# Antibody Fv variants against a YebC/PmpR family regulator

The target was a YebC/PmpR family DNA-binding transcriptional regulator from Carnobacteriaceae, possibly a single domain of it.

Target sequence: MEIALLLEITDFQQAVVYSPQTKKDYSVELTADQAELYQSMLESIENDEDVYVHFDKENMQLTYLDSE

Starting Fv, numbered sequentially along each chain: VH: EVQLVESGGGLVQPGGSLRLSCAASGFTLDGNWMNWVRQAPGKGLEWVGEIFNLFGDETTHYAESVKGRFTISRDDSKNSLYLQMNSLKTEDTAVYYCARELVYTPYPRTDDERKEPWGQGTTVTVSS VL: DIVMTQTPLSLSVTPGQPASISCKSSQSLNPRQSRRLFNWVLQKPGQSPQRLIYEASNRDSGVPDRFSGSGSGTDFTLKISRVEAEDVGVYYCMQTSAPITFGQGTKLEIK

The two are predicted to dock like this:
Amino acid sequence: MEIALLLEITDFQQAVVYSPQTKKDYSVELTADQAELYQSMLESIENDEDVYVHFDKENMQLTYLDSE
Amino acid sequence: EVQLVESGGGLVQPGGSLRLSCAASGFTLDGNWMNWVRQAPGKGLEWVGEIFNLFGDETTHYAESVKGRFTISRDDSKNSLYLQMNSLKTEDTAVYYCARELVYTPYPRTDDERKEPWGQGTTVTVSS
Amino acid sequence: DIVMTQTPLSLSVTPGQPASISCKSSQSLNPRQSRRLFNWVLQKPGQSPQRLIYEASNRDSGVPDRFSGSGSGTDFTLKISRVEAEDVGVYYCMQTSAPITFGQGTKLEIK
């Protein structure tokens, strides 16, 4: 599991994420709840801010960020 | 103190092989992108390749000009990075630098933790 | 590969005068990442390269505030408000996606 940068969410509840550890983009399916949450986060951030997600590359899934 | 020191440069004939070393101190290689960058005499900087490794999970990338001829590896027990150069060409003549590249993270870093040092370089000359 | 194009390739500046170096990338795949992936590197005479500006606009430790970086997307600029003799060297723009690429370098000299 790694930290990845959320780039966008597409019409079919897919996220495009960037892995700093591989320098590659990945397309990952989201649940409806994940899509709503992460879309809201992308819309609420300031310019030049980033949304980070926990990315399970082995299973091609996103998890929620842990409490900080 | 965060440092990188290259060694292993020298004179070699075209078609020959050479292995460069880069010793790291003040940080561990694990969890960092480590890069090789070269500079031909009187020329600019040219990226050669990079390696990332964390918990045995390894990723490498190479410039097209060296793919299939050069291999980057590391030895965690010696905290050292290596560049194996095979089938050398006169165009490979350069000073070779290793450099640390931090993986982006949302965690704040101190000035020392943000350091991305370059070594002093080791010279490779490929000539008949 | 992303081509980084610097202009000018050579600059001769009277001490105390400003200098400006432009760098254009051939593409930017992600506007949110373009600044994060962009650095300026300085190689002083007889020395190895050293990072000067990271994430397009952040000065590294020990870099004087007369240096400023700006830009995003495909267009980036390094400015020196008042050039000093210690600023001589070759400035490279650098982007750190894969593969990493550098500009051709801009040689700064004192007139």
């Amino acid at each position: 599991m790694e930290i990845a940068l959320l780039l966008e969410i597409t019409d079919f509840q897919q996220a495009v994420v960037y892995s700093p550890q591989t320098k590659k983009d990945y397309s990952v399916e989201l649940t409806a709840d994940q899509a709503e949450l992460y879309q809201s986060m992308l819309e609420s951030i300031e310019n030049d801010e980033d949304v980070y997600v926990h990315f399970d590359k082995e299973n091609m899934q996103l998890t929620y960020l842990d409490s900080e | 103190e965060v440092q990188l020191v290259e060694s292993g440069g020298g004179l070699v004939q075209p078609g020959g092989s050479l292995r460069l070393s880069c010793a790291a101190s003040g940080f561990t290689l694990d969890g960092n992108w480590m890069n090789w960058v070269r500079q031909a005499p009187g020329k600019g900087l040219e990226w050669v390749g990079e390696i990332f490794n964390l918990f045995g999970d390894e990723t490498t990338h190479y410039a097209e000009s060296v793919k299939g001829r050069f291999t980057i590896s590391r030895d965690d027990s010696k905290n050292s990075l290596y560049l194996q150069m095979n089938s050398l060409k006169t165009e490979d003549t350069a000073v070779y630098y290793c450099a640390r590249e931090l993986v982006y993270t949302p965690y704040p870093r101190t000035d020392d933790e943000r350091k991305e040092p370059w070594g002093q370089g080791t010279t490779v000359t490929v000539s008949s | 590969d992303i081509v980084m194009t610097q202009t000018p390739l050579s600059l001769s500046v009277t001490p105390g005068q400003p200098a400006s170096i432009s760098c254009k990338s051939s593409q930017s795949l992600n506007p949110r990442q373009s600044r994060r992936l962009f650095n300026w590197v300085l190689q002083k005479p007889g020395q190895s390269p050293q990072r000067l500006i990271y994430e397009a606009s952040n000065r590294d430790s020990g870099v004087p505030d007369r240096f400023s970086g700006s830009g995003s997307g495909t267009d980036f600029t390094l400015k020196i408000s008042r050039v000093e003799a210690e600023d001589v060297g070759v400035y490279y723009c650098m982007q750190t996606s894969a593969p990493i690429t550098f500009g051709q370098g801009t040689k700064l000299e004192i007139k």

All structures and binding effects described here were predicted by computation, and none was measured.

## The heavy-chain loops facing the target's Pro20 loop, Ile3 and Tyr52

The first candidate swapped heavy phenylalanine 52 to glutamate in CDR-H2 and was predicted to bind more weakly than its parent, the starting Fv. The ring had rested against target Gln21, whereas the variant could not be placed reliably. A charged side chain was probably a poor substitute for that flat surface.

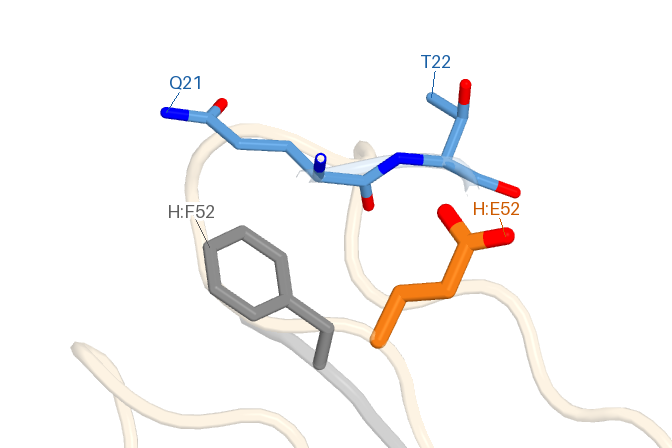
Heavy phenylalanine 52 to glutamate, overlaid on the parent's pose, with the old side chain gray, the new one orange, and target Gln21 and Thr22 blue. Dashes in these pictures mark polar contacts in a single prediction; some don't hold up in repeat predictions, and the text doesn't count them.

Swapping heavy tyrosine 107 to tryptophan in CDR-H3 left predicted affinity about the same, so the parent stayed. The larger ring gave up the tyrosine's contact with target Ile3, while light Arg32 gained a hydrogen bond to the backbone of target Leu7. The two changes may have offset each other.

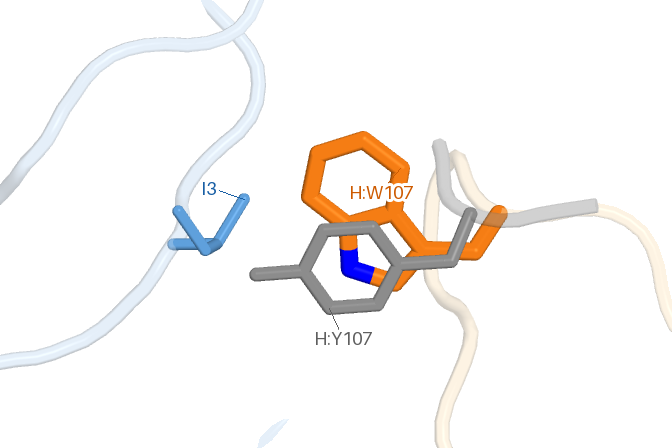
Heavy tyrosine 107 to tryptophan, near target Ile3.

Predicted affinity decreased sharply with heavy tryptophan 33 to aspartate plus light alanine 98 to glutamate. Heavy Trp33, in CDR-H1, had hydrogen-bonded to the target's Pro20 backbone and covered its Gln21, Thr22 and Lys23. Light Ala98, in CDR-L3, had touched the same lysine. Although both new acids could in principle pair with it, no dependable complex emerged.

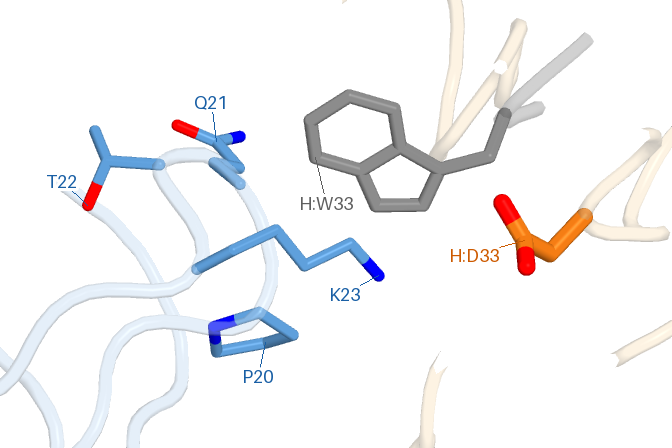
Heavy tryptophan 33 to aspartate, with target Pro20, Gln21, Thr22 and Lys23.

A candidate combining heavy tryptophan 33 to glutamate with heavy proline 106 to valine was also predicted to bind far more weakly. It lost both the broad indole and a rigid CDR-H3 ring that had lain against target Ile3 and Tyr52. Its binding geometry was uncertain, and either swap could have been responsible.

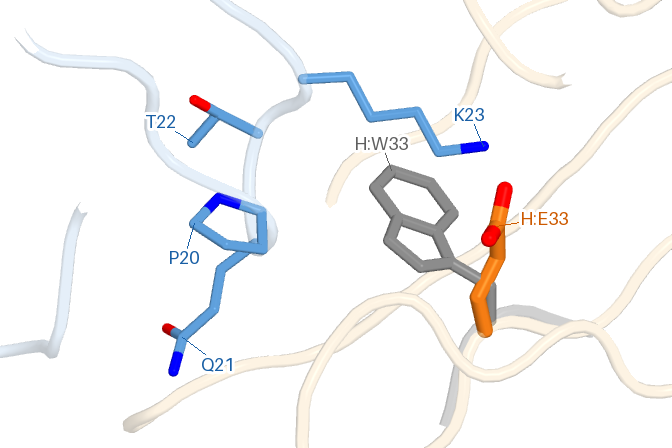
Heavy tryptophan 33 to glutamate, overlaid on the parent's pose beside target Pro20 through Lys23.

With heavy tyrosine 104 to proline in CDR-H3, predicted affinity increased, and this candidate became the parent. The tyrosine had engaged only target Tyr52, through packing and a hydrogen bond. Proline nestled among target Leu5, Pro20 and Tyr52, a largely nonpolar patch suited to a compact ring. It may also have shaped the loop, since the backbone of heavy Thr105 now bonded to target Tyr52. Light Arg32 added a bond to the target's Leu7 backbone.

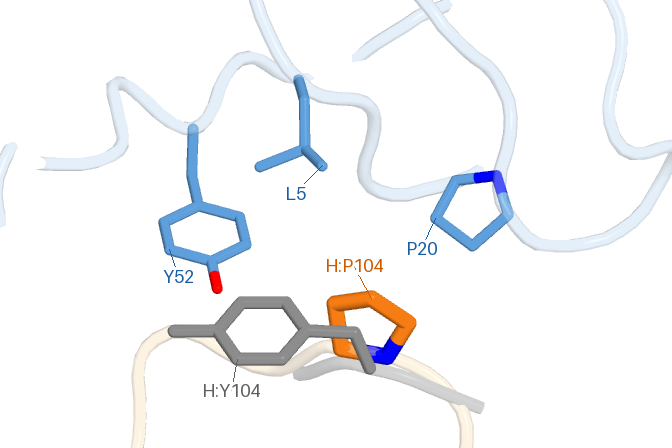
Heavy tyrosine 104 to proline, among target Leu5, Pro20 and Tyr52.

Heavy threonine 105 to leucine, together with light threonine 96 to serine, greatly decreased predicted affinity. Both threonines had made backbone hydrogen bonds, the heavy one to target Tyr52 and the light one, in CDR-L3, to target Lys23. Such bonds can survive a side-chain swap, and without a trustworthy model of the variant the drop went unexplained.

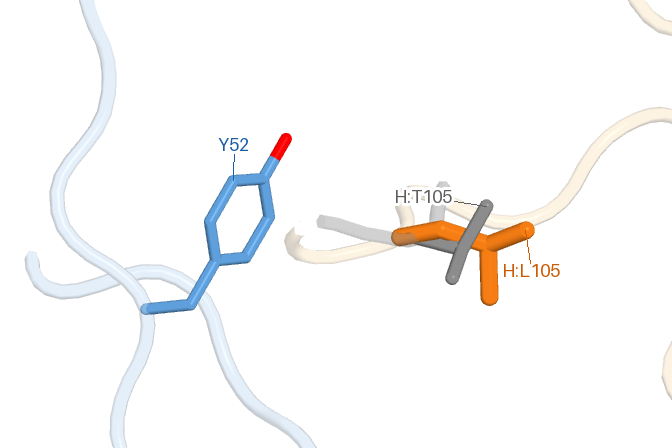
Heavy threonine 105 to leucine, beside target Tyr52.

## Charges and rings around target Lys23 and Pro20

The candidate carrying heavy glutamate 101 to arginine in CDR-H3 was predicted to bind more weakly. Glutamate had formed a salt bridge with target Lys23, while arginine found no lasting partner, plausibly because like charges repel. Heavy Trp33 also lost touch with target Thr22, and new packing by heavy His61 and light Arg36 apparently did not compensate.

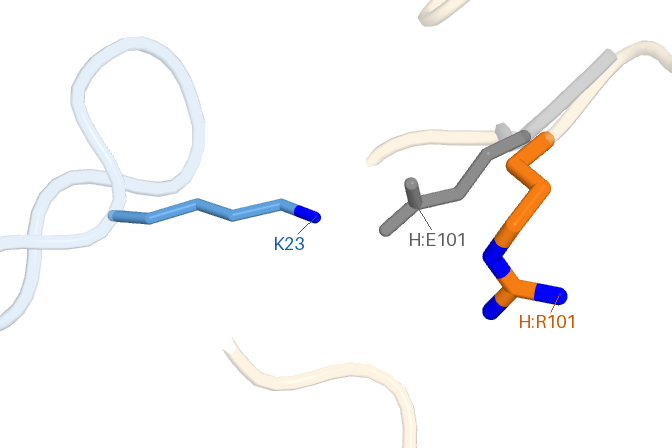
Heavy glutamate 101 to arginine, next to target Lys23.

Pairing heavy tryptophan 33 to tyrosine with light arginine 32 to threonine decreased predicted affinity. The tyrosine bonded to the target backbone at Pro20 and Gln21 but lay against only Lys23. In CDR-L1, the short threonine lost the arginine's hold on target Leu7. The Fv also shifted, and light Ala98 left target Lys23, so the cost could not be assigned to one swap.

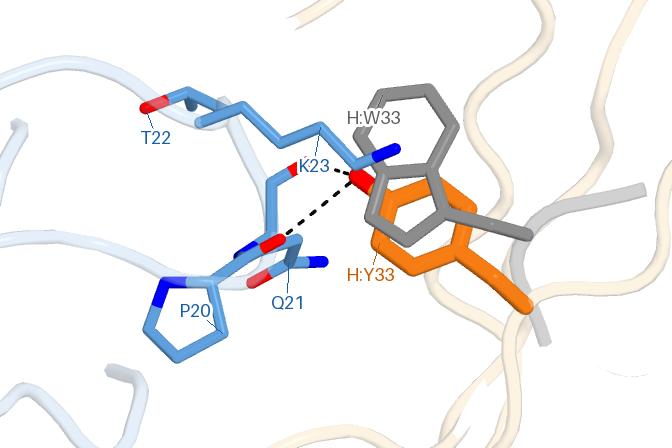
Heavy tryptophan 33 to tyrosine, with target Pro20 through Lys23.

Heavy phenylalanine 52 to threonine plus heavy proline 104 to tyrosine gave a candidate predicted to bind much more weakly. No reliable arrangement was found for it. Removing the ring beside target Gln21 probably compounded the cost of undoing the proline's fit against target Leu5, Pro20 and Tyr52.

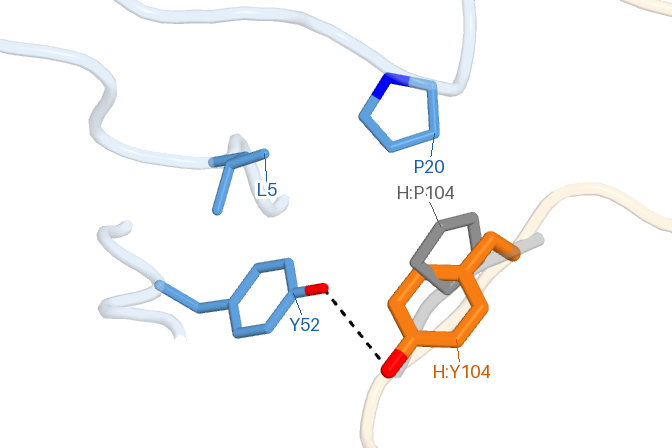
Heavy proline 104 to tyrosine, among target Leu5, Pro20 and Tyr52.

## The light-chain loops at target Tyr18 and Asp25

A candidate with light leucine 29 to arginine and light serine 97 to tryptophan was predicted to bind more tightly, and both swaps were carried forward. In CDR-L1, the leucine had made no consistent contact, whereas arginine formed a salt bridge with target Asp25. In CDR-L3, the serine had only grazed target Lys23, whereas tryptophan bonded through its backbone to target Tyr18.

Nearby, light Leu37 met target Tyr18, light Arg32 moved its packing from target Leu7 to Ile45, and light Ala98 took over the backbone bond to target Lys23 from light Thr96. Heavy Pro104 lost contact with target Leu5.

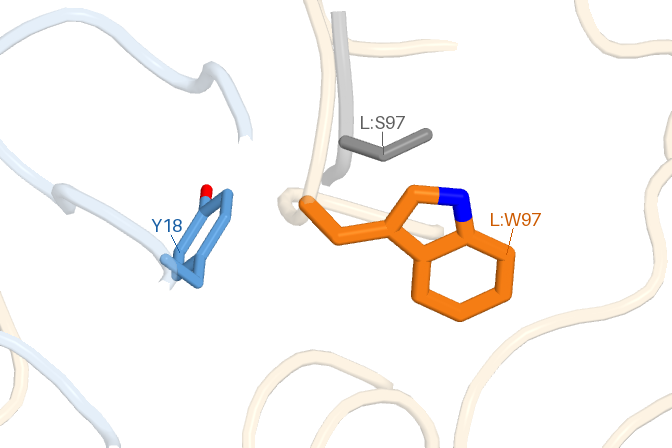
Light serine 97 to tryptophan, beside target Tyr18.

Predicted affinity decreased on swapping light arginine 29 to glycine. The salt bridge to target Asp25 vanished, as did the bond from light Arg32 to target Leu7, although light Arg36 gained one to the target's Asp48 backbone. This suggested that the charge pair mattered, though glycine may also have loosened the loop.

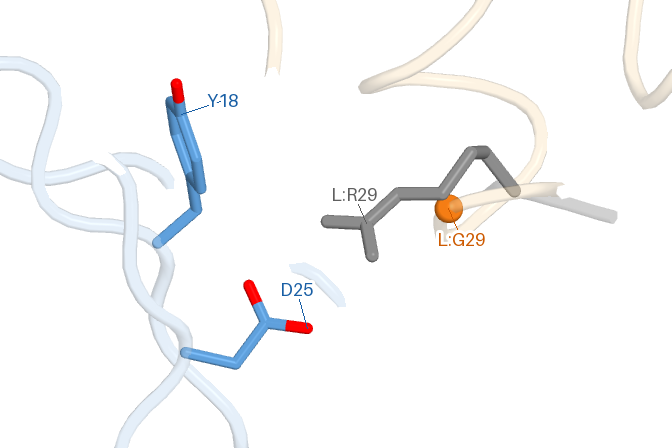
Light arginine 29 to glycine, with target Tyr18 and Asp25.

Light threonine 96 to aspartate with light tryptophan 97 to leucine brought a large decrease in predicted affinity. The aspartate turned a glancing contact with target Lys23 into a salt bridge, and the leucine leaned on target Tyr18 without the former backbone bond. Meanwhile, heavy Thr105 lost its bond to target Tyr52, and light Arg32 let go of target Leu7 and Ile45. These scattered losses seemed to outweigh the new charge pair.

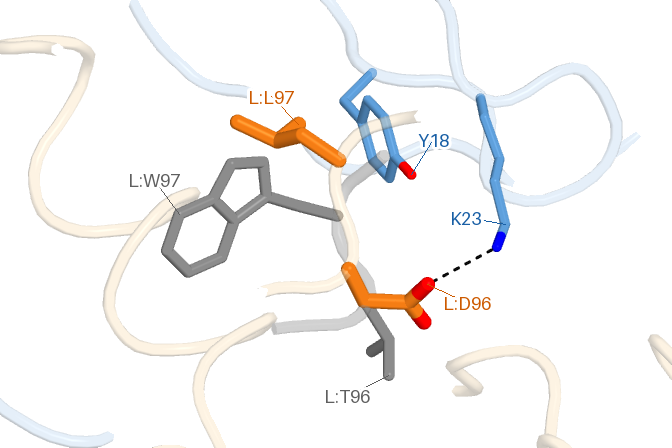
Light threonine 96 to aspartate and light tryptophan 97 to leucine, with target Tyr18 and Lys23.

Swapping light glutamine 33 to leucine in CDR-L1 increased predicted affinity and supplied the new parent. Both side chains sat against target Leu7 and Tyr18, but leucine presumably matched that greasy surface better, having no amide to strip of water. Heavy Pro104 also gained packing against target Leu5 and Tyr52, and light Arg36 bonded to the target's Asp48 backbone.

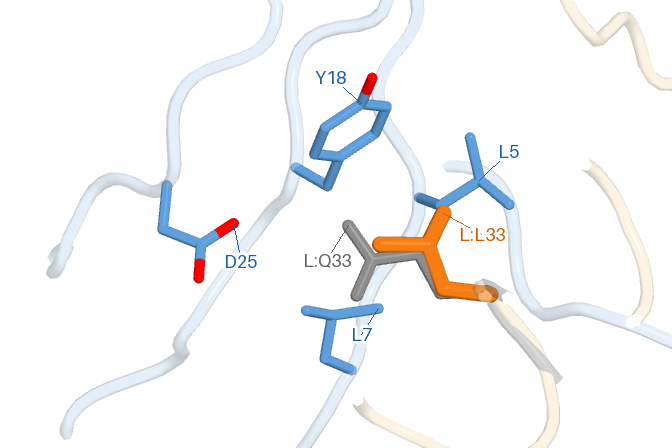
Light glutamine 33 to leucine, with target Leu5, Leu7, Tyr18 and Asp25.

## The target's strands and acidic loop

The combination of heavy phenylalanine 52 to glutamine and heavy proline 106 to methionine was predicted to bind far more weakly. Glutamine replaced ring packing on target Gln21 with a bond to its backbone, and methionine still touched target Ile3 and Tyr52. Despite some added light-chain packing, heavy Trp33 and Thr105 lost their hydrogen bonds, and heavy Pro104 left target Leu5. The flexible replacements may have held their neighbours in place less well.

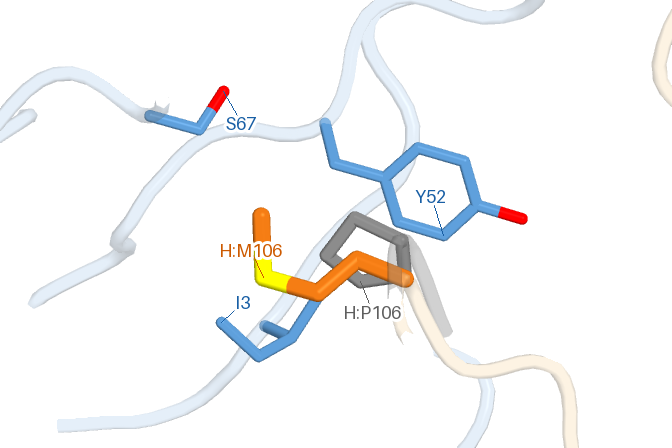
Heavy proline 106 to methionine, with target Ile3, Tyr52 and Ser67.

Reverting light tryptophan 97 to serine decreased predicted affinity. The backbone bond to target Tyr18 gave way to a faint touch on target Lys23. Some packing appeared elsewhere, but light Arg32 lost its bonds to target Leu6 and Leu7, and heavy Pro104 came off target Tyr52. This single swap isolated a contribution from the tryptophan, perhaps in positioning CDR-L3.

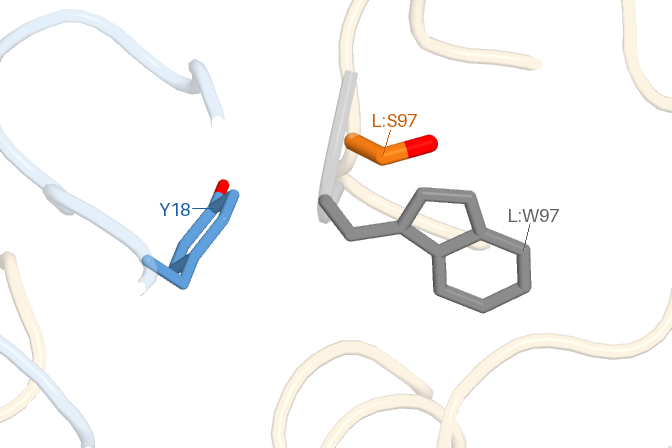
Light tryptophan 97 to serine, beside target Tyr18.

Predicted affinity decreased steeply with heavy phenylalanine 52 to tryptophan and heavy threonine 105 to proline. Tryptophan kept the contact with target Gln21. Proline settled against target Ile3 and Tyr52, but the backbone bond to that tyrosine disappeared, possibly because proline has no amide hydrogen to donate. The flanking heavy Pro104 and Pro106 lost target Leu5 and Ile3, respectively. Neither swap was tested alone.

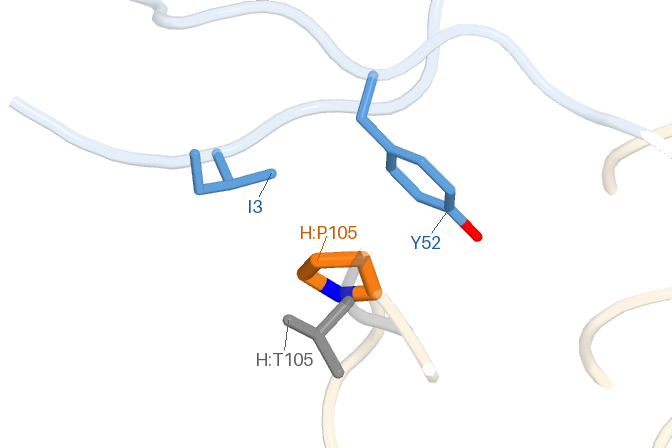
Heavy threonine 105 to proline, with target Ile3 and Tyr52.

Light arginine 36 to lysine, in CDR-L1, left predicted affinity essentially unchanged and was not kept. Lysine preserved the salt bridge with target Asp50 and lay against that residue, while giving up the bond to the target's Asp48 backbone. Positive charge appeared to be the main requirement here.

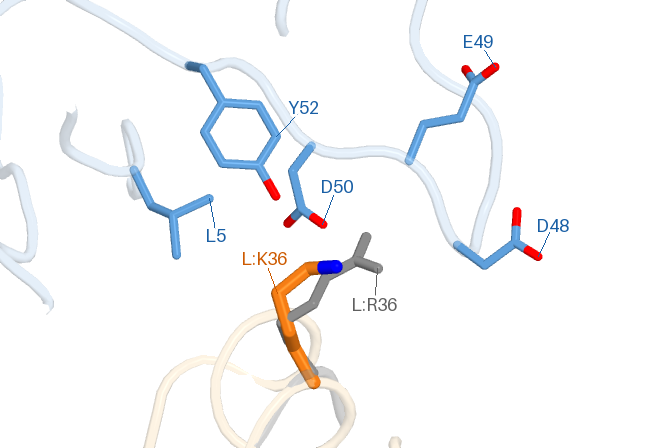
Light arginine 36 to lysine, with target Leu5, Asp48, Glu49, Asp50 and Tyr52.

With heavy proline 104 to asparagine, the Fv was predicted to bind much more weakly. Of the proline's target partners, Leu5, Pro20 and Tyr52, asparagine retained only Pro20. Light Arg32 also lost its bond to target Leu6 and its salt bridge with target Asp50. A polar, more flexible residue probably suited neither the patch nor the loop's shape.

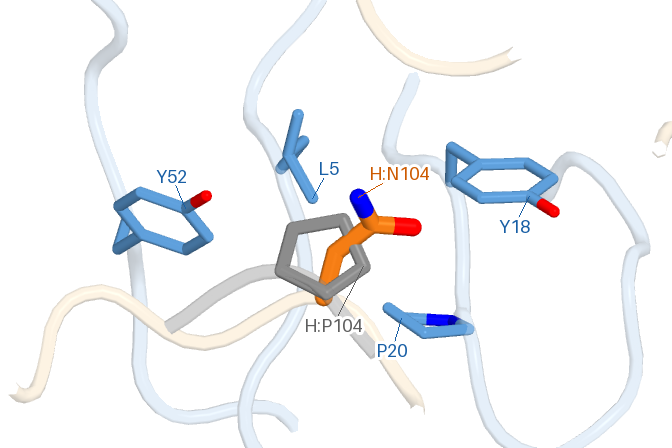
Heavy proline 104 to asparagine, among target Leu5, Tyr18, Pro20 and Tyr52.

## The whole interface

The best candidate carried heavy tyrosine 104 to proline, light leucine 29 to arginine, light glutamine 33 to leucine and light serine 97 to tryptophan. It was predicted to bind far more tightly than the starting Fv, with a confidently modelled interface.

Final Fv: VH: EVQLVESGGGLVQPGGSLRLSCAASGFTLDGNWMNWVRQAPGKGLEWVGEIFNLFGDETTHYAESVKGRFTISRDDSKNSLYLQMNSLKTEDTAVYYCARELVPTPYPRTDDERKEPWGQGTTVTVSS VL: DIVMTQTPLSLSVTPGQPASISCKSSQSRNPRLSRRLFNWVLQKPGQSPQRLIYEASNRDSGVPDRFSGSGSGTDFTLKISRVEAEDVGVYYCMQTWAPITFGQGTKLEIK

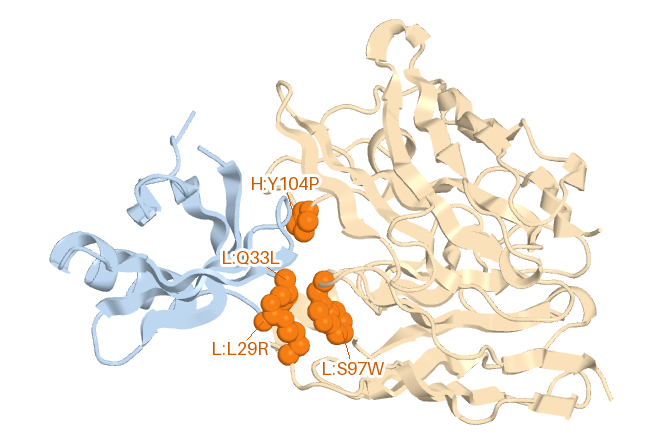
The final complex, with the target pale blue, the Fv pale orange, and side chains that differ from the start as orange spheres.

On the heavy chain, the predictions favored aromatic Trp33 and Phe52 against the target's Pro20 to Lys23 stretch, with acidic Glu50 and Glu101 pairing with that lysine. They favored compact, rigid Pro104 on the patch formed by target Leu5, Pro20 and Tyr52. Heavy Thr105 and Pro106 completed the hold on that tyrosine, although they, like heavy Trp33, were only changed in paired swaps.

On the light chain, the predictions favored positive charges facing the target's acids: Arg29 for target Asp25, and Arg32 plus arginine or lysine at 36 for target Asp50. They also favored nonpolar Leu33 on target Leu7 and Tyr18, and tryptophan at 97. They argued against acids in place of the heavy-chain aromatics at 33 and 52, a positive charge at heavy 101, a polar residue at heavy 104, and swaps that gained a local contact while disrupting the surrounding backbone hydrogen bonds.